Substitutions in an antibody Fv against YaaA

The target is the S4 domain-containing protein YaaA: MVQKIKIDTEYITLGQFLKLAELIDSGGMAKWFLSEYEIKVNGQQDQRRGRKLRAGDKISIQNAGSFEIV

The starting antibody Fv is: VH: QVQLQQSGPRLVRPSQTLSLTCAISGDSVSNRYIFWSWIRQSPSRGLEWLGRTFSLLPWTNDYAVSVKSRITVNPDTSRNQFTLQLNSVTPEDTALYYCARSDVAEFGDAFDYWGQGTLVTVSS VL: QSALTQPASVSGSPGQSITISCTGTSSLAKYFDFLSWYQQHPDKAPKVLLYDVSKRLSGVSSRFSGSKSGNTASLTISGLQAEDQADYHCSSRAGPRQIVFGGGTKLTVL

In silico complex, binder last:
Amino acid sequence: MVQKIKIDTEYITLGQFLKLAELIDSGGMAKWFLSEYEIKVNGQQDQRRGRKLRAGDKISIQNAGSFEIV
Amino acid sequence: QVQLQQSGPRLVRPSQTLSLTCAISGDSVSNRYIFWSWIRQSPSRGLEWLGRTFSLLPWTNDYAVSVKSRITVNPDTSRNQFTLQLNSVTPEDTALYYCARSDVAEFGDAFDYWGQGTLVTVSS
Amino acid sequence: QSALTQPASVSGSPGQSITISCTGTSSLAKYFDFLSWYQQHPDKAPKVLLYDVSKRLSGVSSRFSGSKSGNTASLTISGLQAEDQADYHCSSRAGPRQIVFGGGTKLTVL
Repeated sequence: MVQKIKIDTEYITLGQFLKLAELIDSGGMAKWFLSEYEIKVNGQQDQRRGRKLRAGDKISIQNAGSFEIV
Repeated sequence: QVQLQQSGPRLVRPSQTLSLTCAISGDSVSNRYIFWSWIRQSPSRGLEWLGRTFSLLPWTNDYAVSVKSRITVNPDTSRNQFTLQLNSVTPEDTALYYCARSDVAEFGDAFDYWGQGTLVTVSS
Repeated sequence: QSALTQPASVSGSPGQSITISCTGTSSLAKYFDFLSWYQQHPDKAPKVLLYDVSKRLSGVSSRFSGSKSGNTASLTISGLQAEDQADYHCSSRAGPRQIVFGGGTKLTVL
């Protein structure tokens, strides 16, 4: 099942995405999360907090499921 | 105030399963940003992290490589506790066992609350 | 053998400063931003002193400080007091979702 994450801007960062997806409760937790879990953006591993995500991007997180920016 | 209260048998025979329980007060085992670990201590190996359970990602367990084939850590939300099962024990599993809490949002990996410890002897 | 190496023992006199090291390989040291330090008195559970290398938990004396350089993290205790006599442990990661402890250091206050 793919969870849809709606954005109202041109993009959000991967760190902002983690908060919107409720995988972290503050931006400060992003460093911890990104050090713990493998994230793939459009099938390629990307652990950068500042990675820009735009509508249509697909995010897969180890043990947490799949997401799509809409 | 958070308190972790341990219980379980203190003598286990070789090849049996070691089972311990950690009851939680002042917090919830299902608290999303809290991780619940088992750690043991022996004179020969010092402190050893064994594994953890948490609910941030739909209930997930992480286990130390050294014991992953024998260990299970289970939450019990109805009793607000979590358990350790370590199968096929040998005398090398004799240790003082602790449960411990990590508040990853506040303190990262650090263990800020510990149970009182349970000395488990594995002997025939 | 622990993957994080600590000296087995350290000693100091009241009022002195002492430093306890925690050394890993370069592969472990890349996780040292998440390193924590614990104090353990006899027959007691460990008590966290520092997290994320240098941050003190509420109620922990400013006499305890932490740092890292290269493959080594350090706990420094200044103004050494008799009650500081205890075992000290570092903890960090062996990889994603793998936590390890150092072998421990016995501090004697002479």

Binder residues are marked HC (heavy chain) or LC (light chain) and numbered sequentially along each chain, not by an antibody scheme. Unmarked residues belong to the target.

The site is a helical stretch bearing Met29, Lys31, Trp32, Phe33, Ser35 and Glu36, flanked by loop residues Glu22 to Ser26 and by Tyr37, with Gln62 to Ala64 nearby. All structures and binding changes here are computed, and none has been checked by experiment. Each mutant is made from the best design so far, called the working design.

1. HC arginine 52 to lysine alters a CDR-H2 residue that forms a salt bridge with Glu36. Honestly, the mutant looks like a wash in the prediction, and arginine stays. Lysine keeps the bridge, suggesting that either positive side chain can serve here.

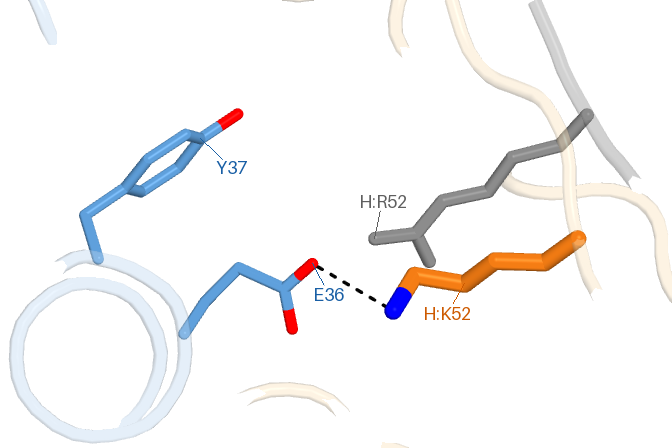
HC arginine 52 to lysine near Glu36 and Tyr37, with the old side chain gray, the new one orange and target residues blue. Here and below, any dashes link polar atoms that lie close in one sampled model; the text counts only contacts that most of the models share.

2. LC arginine 97 to glycine removes a CDR-L3 side chain that lies against Tyr37 and hydrogen-bonds to Gln62 and the Glu36 backbone. For this variant, the predicted strength of binding grows, and it becomes the working design. Glycine retains only the hydrogen bond from its own backbone to Glu36. Lost contacts do not explain a gain, but the loop may settle more easily without the bulk.

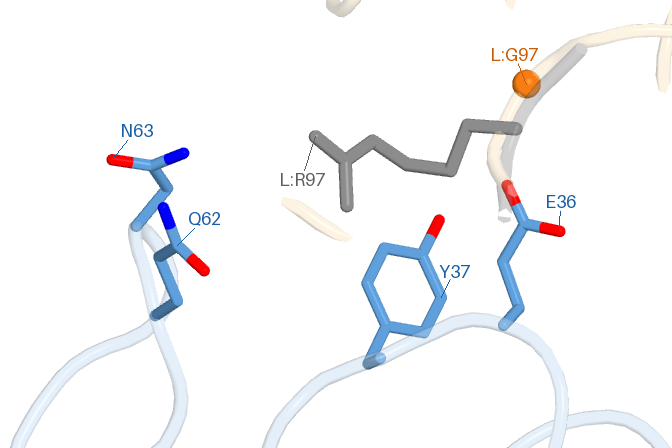
LC arginine 97 to glycine, with Glu36, Tyr37, Gln62 and Asn63.

3. HC valine 104 to phenylalanine enlarges a CDR-H3 residue resting on Met29 and Trp32. The computed effect on binding is severely detrimental, so valine stays. The ring meets Lys31 and Trp32, while HC Arg32 and HC Tyr33 lose their hydrogen bonds to the Glu22 backbone. It is probably too large to fit without disturbing the neighboring loop.

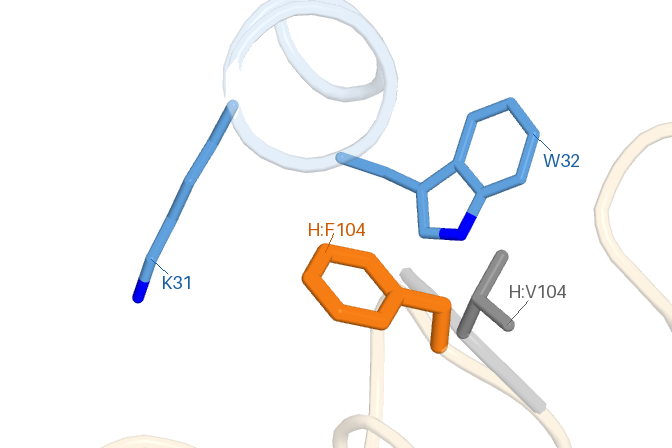
HC valine 104 to phenylalanine by Lys31 and Trp32, with the old binder overlaid on the new pose.

4. HC phenylalanine 35 to histidine changes a CDR-H1 ring that presses against Trp32. This mutant looks like a long step backward in predicted binding and is dropped. No reliable bound structure emerges, so we can only infer that a polar ring is a poor partner for the tryptophan.

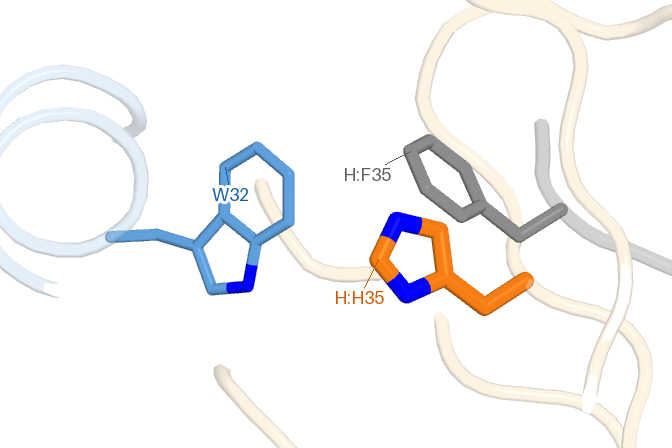
HC phenylalanine 35 to histidine, with Trp32.

5. HC arginine 52 to tyrosine comes with LC glycine 97 to alanine. Both old residues hold Glu36, by a salt bridge and a backbone hydrogen bond respectively. Modelled binding strength shrinks sharply, and neither is kept. Tyrosine touches and hydrogen-bonds to Glu36 but cannot pair with its charge, while alanine only grazes Ser35 and Glu36. Either loss could be responsible.

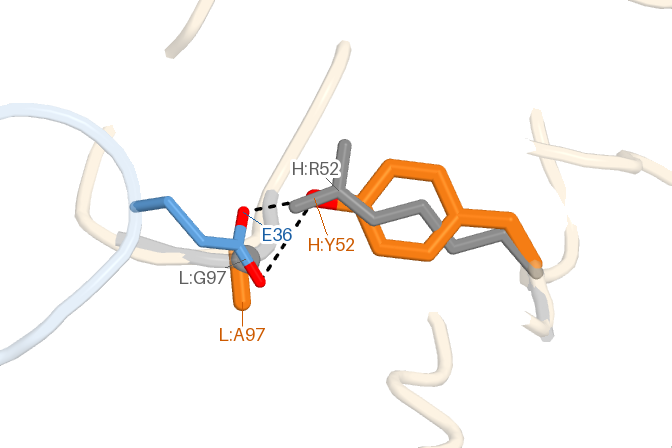
HC arginine 52 to tyrosine and LC glycine 97 to alanine around Glu36, with the old binder overlaid on the new pose.

6. HC phenylalanine 35 to isoleucine and LC glycine 97 to threonine alter contacts with Trp32 and Glu36 respectively. The predicted effect on binding is detrimental, and the working design stands. Isoleucine still meets Trp32, but threonine lacks the backbone bond to Glu36, and LC Asp33 loses its bridge to Lys31. Those polar losses may matter, though the pair cannot be separated here.

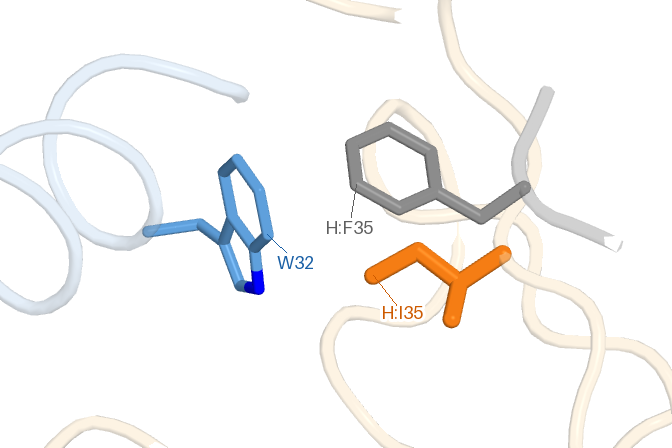
HC phenylalanine 35 to isoleucine, with Trp32.

7. HC tyrosine 33 to asparagine is paired with HC leucine 57 to aspartate. The tyrosine covers Ile24, Asp25 and Met29 and bonds to the Glu22 backbone, and the leucine touches Tyr37 and Ala64. The mutant looks like a step backward in the model and is set aside. Asparagine reaches Ser26 and Met29, aspartate finds no lasting partner, and the bridge from HC Arg52 to Glu36 disappears. Giving up nonpolar surface at both positions is a likely cost.

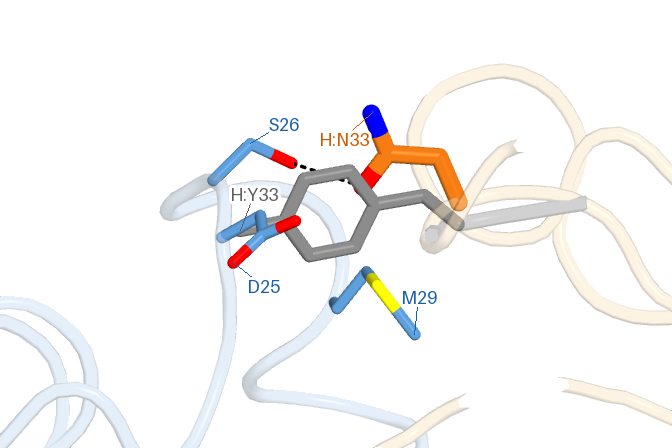
HC tyrosine 33 to asparagine by Asp25, Ser26 and Met29, with the old binder overlaid on the new pose.

8. HC alanine 105 to arginine lengthens a CDR-H3 residue that just brushes Asp25 and Met29. For this variant, predicted binding persists at about the same strength, so alanine stays. Arginine gains a salt bridge with Asp25, but the cost of desolvating and ordering a long side chain may cancel the benefit.

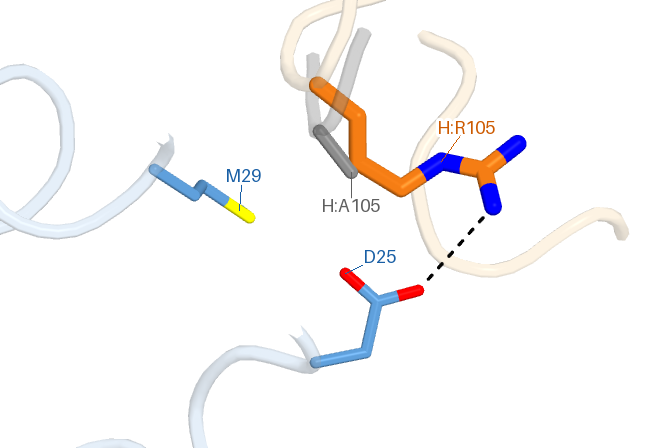
HC alanine 105 to arginine, with Asp25 and Met29.

9. HC leucine 56 to valine accompanies HC valine 104 to phenylalanine. The leucine contacts target Leu23 and Phe33, and the valine Met29 and Trp32. The expected effect on binding is strongly detrimental, and both are discarded. The binder shifts, with HC Val56 on Met29 and HC Phe104 on Lys31 and Trp32, and the Glu22 backbone bonds are lost again. The phenylalanine alone fares badly in mutant 3, so we learn little about HC position 56.

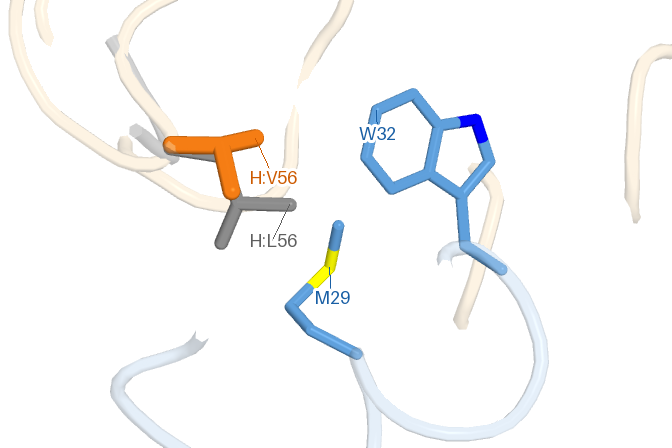
HC leucine 56 to valine by Met29 and Trp32, with the old binder overlaid on the new pose.

10. HC alanine 105 to glutamate and HC aspartate 109 to isoleucine both fall in CDR-H3, where the alanine skims Asp25 and Met29 and the aspartate hydrogen-bonds to Trp32. Honestly, the prediction looks like a setback, and neither is retained. Glutamate bonds to Ser26, while isoleucine hardly reaches Trp32. The missing tryptophan bond, or a new negative charge near Asp25, could account for it.

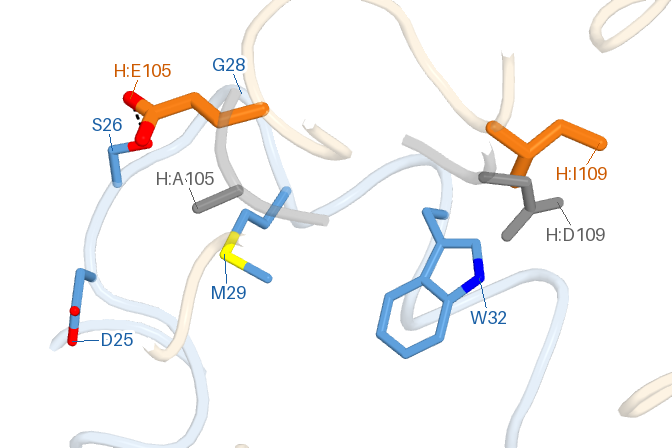
HC alanine 105 to glutamate and HC aspartate 109 to isoleucine, with Asp25, Ser26, Met29 and Trp32.

11. LC arginine 93 to tyrosine replaces a CDR-L3 residue that touches Trp32, hydrogen-bonds to Ser35 and forms a salt bridge with Glu36. Computed binding strength holds roughly steady, and the working design is unchanged. Tyrosine lies against Trp32 and Ser35 and bonds to Glu36 and the Ser35 backbone. This may offset losing both the bridge and the bond from HC Asp109 to Trp32.

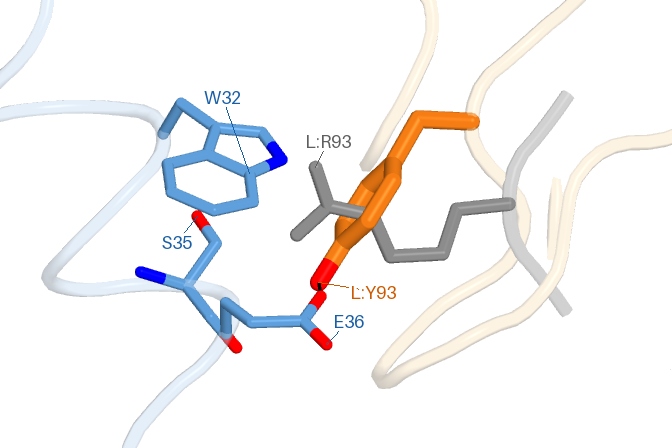
LC arginine 93 to tyrosine, with Trp32, Ser35 and Glu36.

12. LC aspartate 33 to glutamine, in CDR-L1, comes with LC glycine 97 to phenylalanine. The aspartate pairs with the charge of Lys31, and the glycine backbone bonds to Glu36. The modelled effect on binding is unfavorable, so the pair is left behind. Glutamine trades the salt bridge for a hydrogen bond, while phenylalanine keeps the backbone bond and leans on Glu36, Tyr37 and Gln62. The lost charge pair or reduced loop freedom may outweigh that added contact.

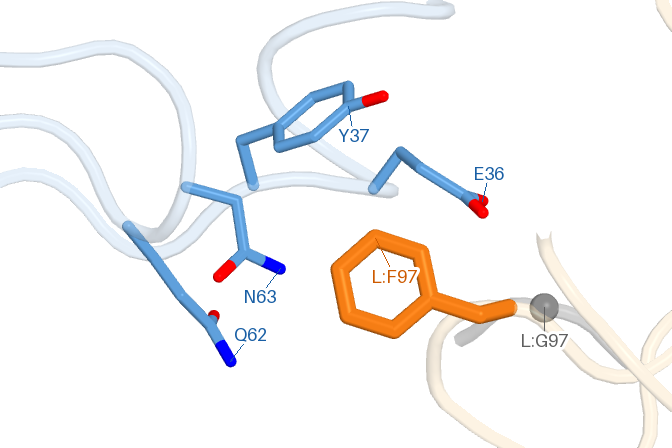
LC glycine 97 to phenylalanine, with Glu36, Tyr37, Gln62 and Asn63.

13. HC valine 104 to isoleucine and HC aspartate 109 to tryptophan enlarge two partners of Trp32, the first also touching Met29 and the second providing a hydrogen bond. The mutant looks like a major step backward in the prediction and is dropped. Its placement on the target is too uncertain to read contacts from, although crowding around Trp32 is plausible.

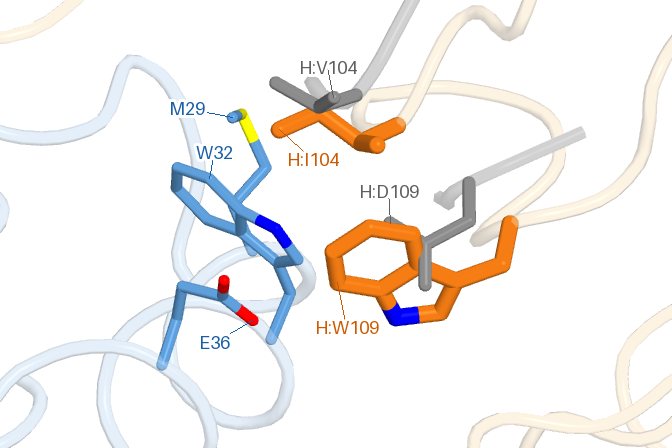
HC valine 104 to isoleucine and HC aspartate 109 to tryptophan, with Met29, Trp32 and Glu36.

14. LC proline 96 to asparagine changes a residue in only glancing contact with Glu36. For this variant, the predicted strength of binding shrinks greatly, so proline stays. There is no dependable model of the complex, and so slight a contact cannot explain the loss. Proline restricts the backbone and may hold CDR-L3 in shape.

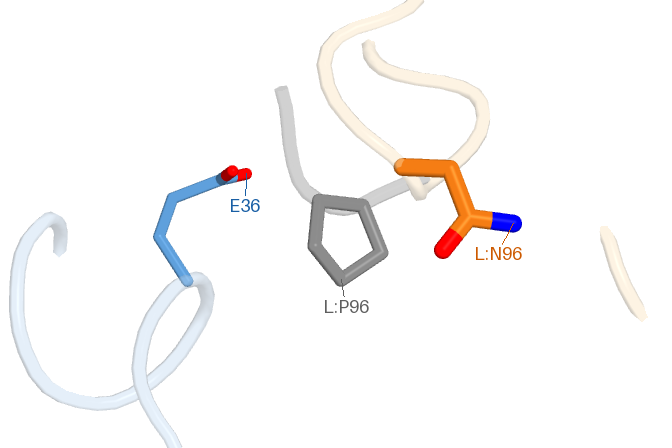
LC proline 96 to asparagine, with Glu36.

15. HC tyrosine 33 to phenylalanine is combined with HC proline 58 to isoleucine. The tyrosine bonds to the Glu22 backbone and covers Ile24, Asp25 and Met29, whereas the proline has no consistent target contact. The predicted effect on binding is favorable, and both enter the working design. Phenylalanine keeps the packing without the hydrogen bond, isoleucine reaches Asn63, and HC Leu56 gains Met29, Trp32 and Tyr37. A better-seated CDR-H2 may be the reason, but neither substitution is tested alone.

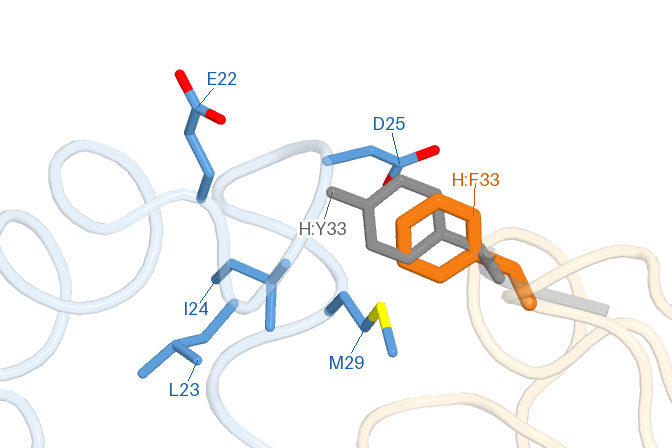
HC tyrosine 33 to phenylalanine, with Glu22, Ile24, Asp25 and Met29.

16. HC phenylalanine 35 to isoleucine is joined by LC arginine 93 to lysine. Both old residues touch Trp32, and the arginine also bridges to Glu36. Honestly, this mutant looks like an improvement in predicted binding, and it is carried forward. Isoleucine stays against Trp32, while lysine keeps the bridge and adds packing and a hydrogen bond at Ser35. Slimmer side chains may fit the helix better together. The same isoleucine appears in the less favorable mutant 6, so it cannot be credited by itself.

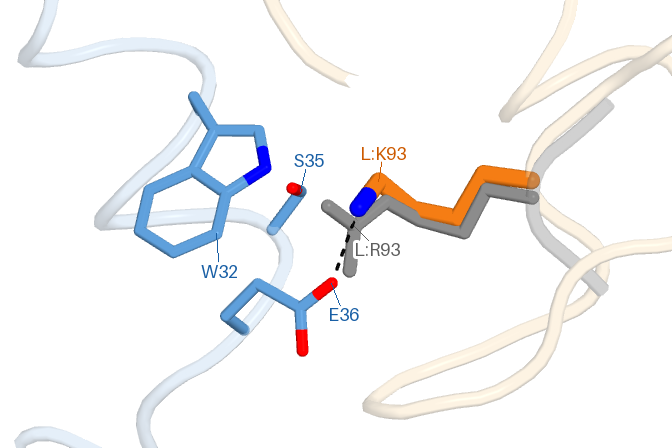
LC arginine 93 to lysine, with Trp32, Ser35 and Glu36.

Mutant 16 is the best design overall, with a confidently modelled interface and predicted binding far better than the start. It carries HC tyrosine 33 to phenylalanine, HC phenylalanine 35 to isoleucine, HC proline 58 to isoleucine, LC arginine 93 to lysine and LC arginine 97 to glycine.

Its sequence is: VH: QVQLQQSGPRLVRPSQTLSLTCAISGDSVSNRFIIWSWIRQSPSRGLEWLGRTFSLLIWTNDYAVSVKSRITVNPDTSRNQFTLQLNSVTPEDTALYYCARSDVAEFGDAFDYWGQGTLVTVSS VL: QSALTQPASVSGSPGQSITISCTGTSSLAKYFDFLSWYQQHPDKAPKVLLYDVSKRLSGVSSRFSGSKSGNTASLTISGLQAEDQADYHCSSKAGPGQIVFGGGTKLTVL

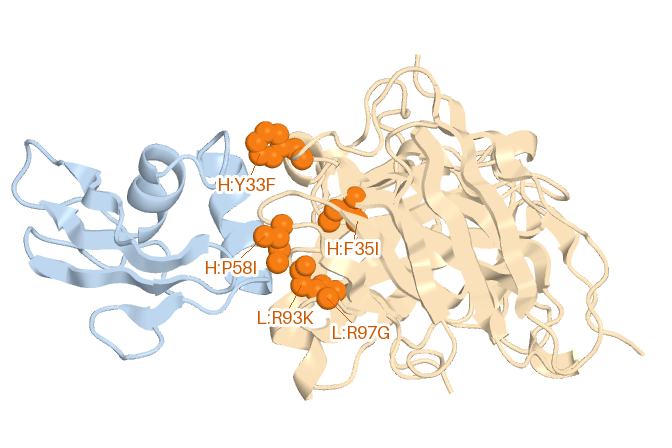
The final complex, with the target pale blue, the binder pale orange and side chains that differ from the start as orange spheres.

The predictions favor a close nonpolar fit around Trp32, supplied by HC Ile35, HC Leu56, HC Val104 and LC Phe34, with a hydrogen bond from HC Asp109. On the flanks they favor a ring at HC 33 over Ile24, Asp25 and Met29, and aliphatic side chains at HC 57 and HC 58 toward Tyr37, Asn63 and Ala64.

The favored designs also meet Glu36 with positive residues at HC 52 and LC 93, though tyrosine is tolerated at the latter, and meet Lys31 with LC Asp33. They keep LC Pro96 and LC Gly97, probably for loop shape. The clearest things to avoid are phenylalanine at HC 104, histidine at HC 35 and asparagine at LC 96. An extra contact at the rim, such as a salt bridge to Asp25, is not enough by itself to improve predicted binding.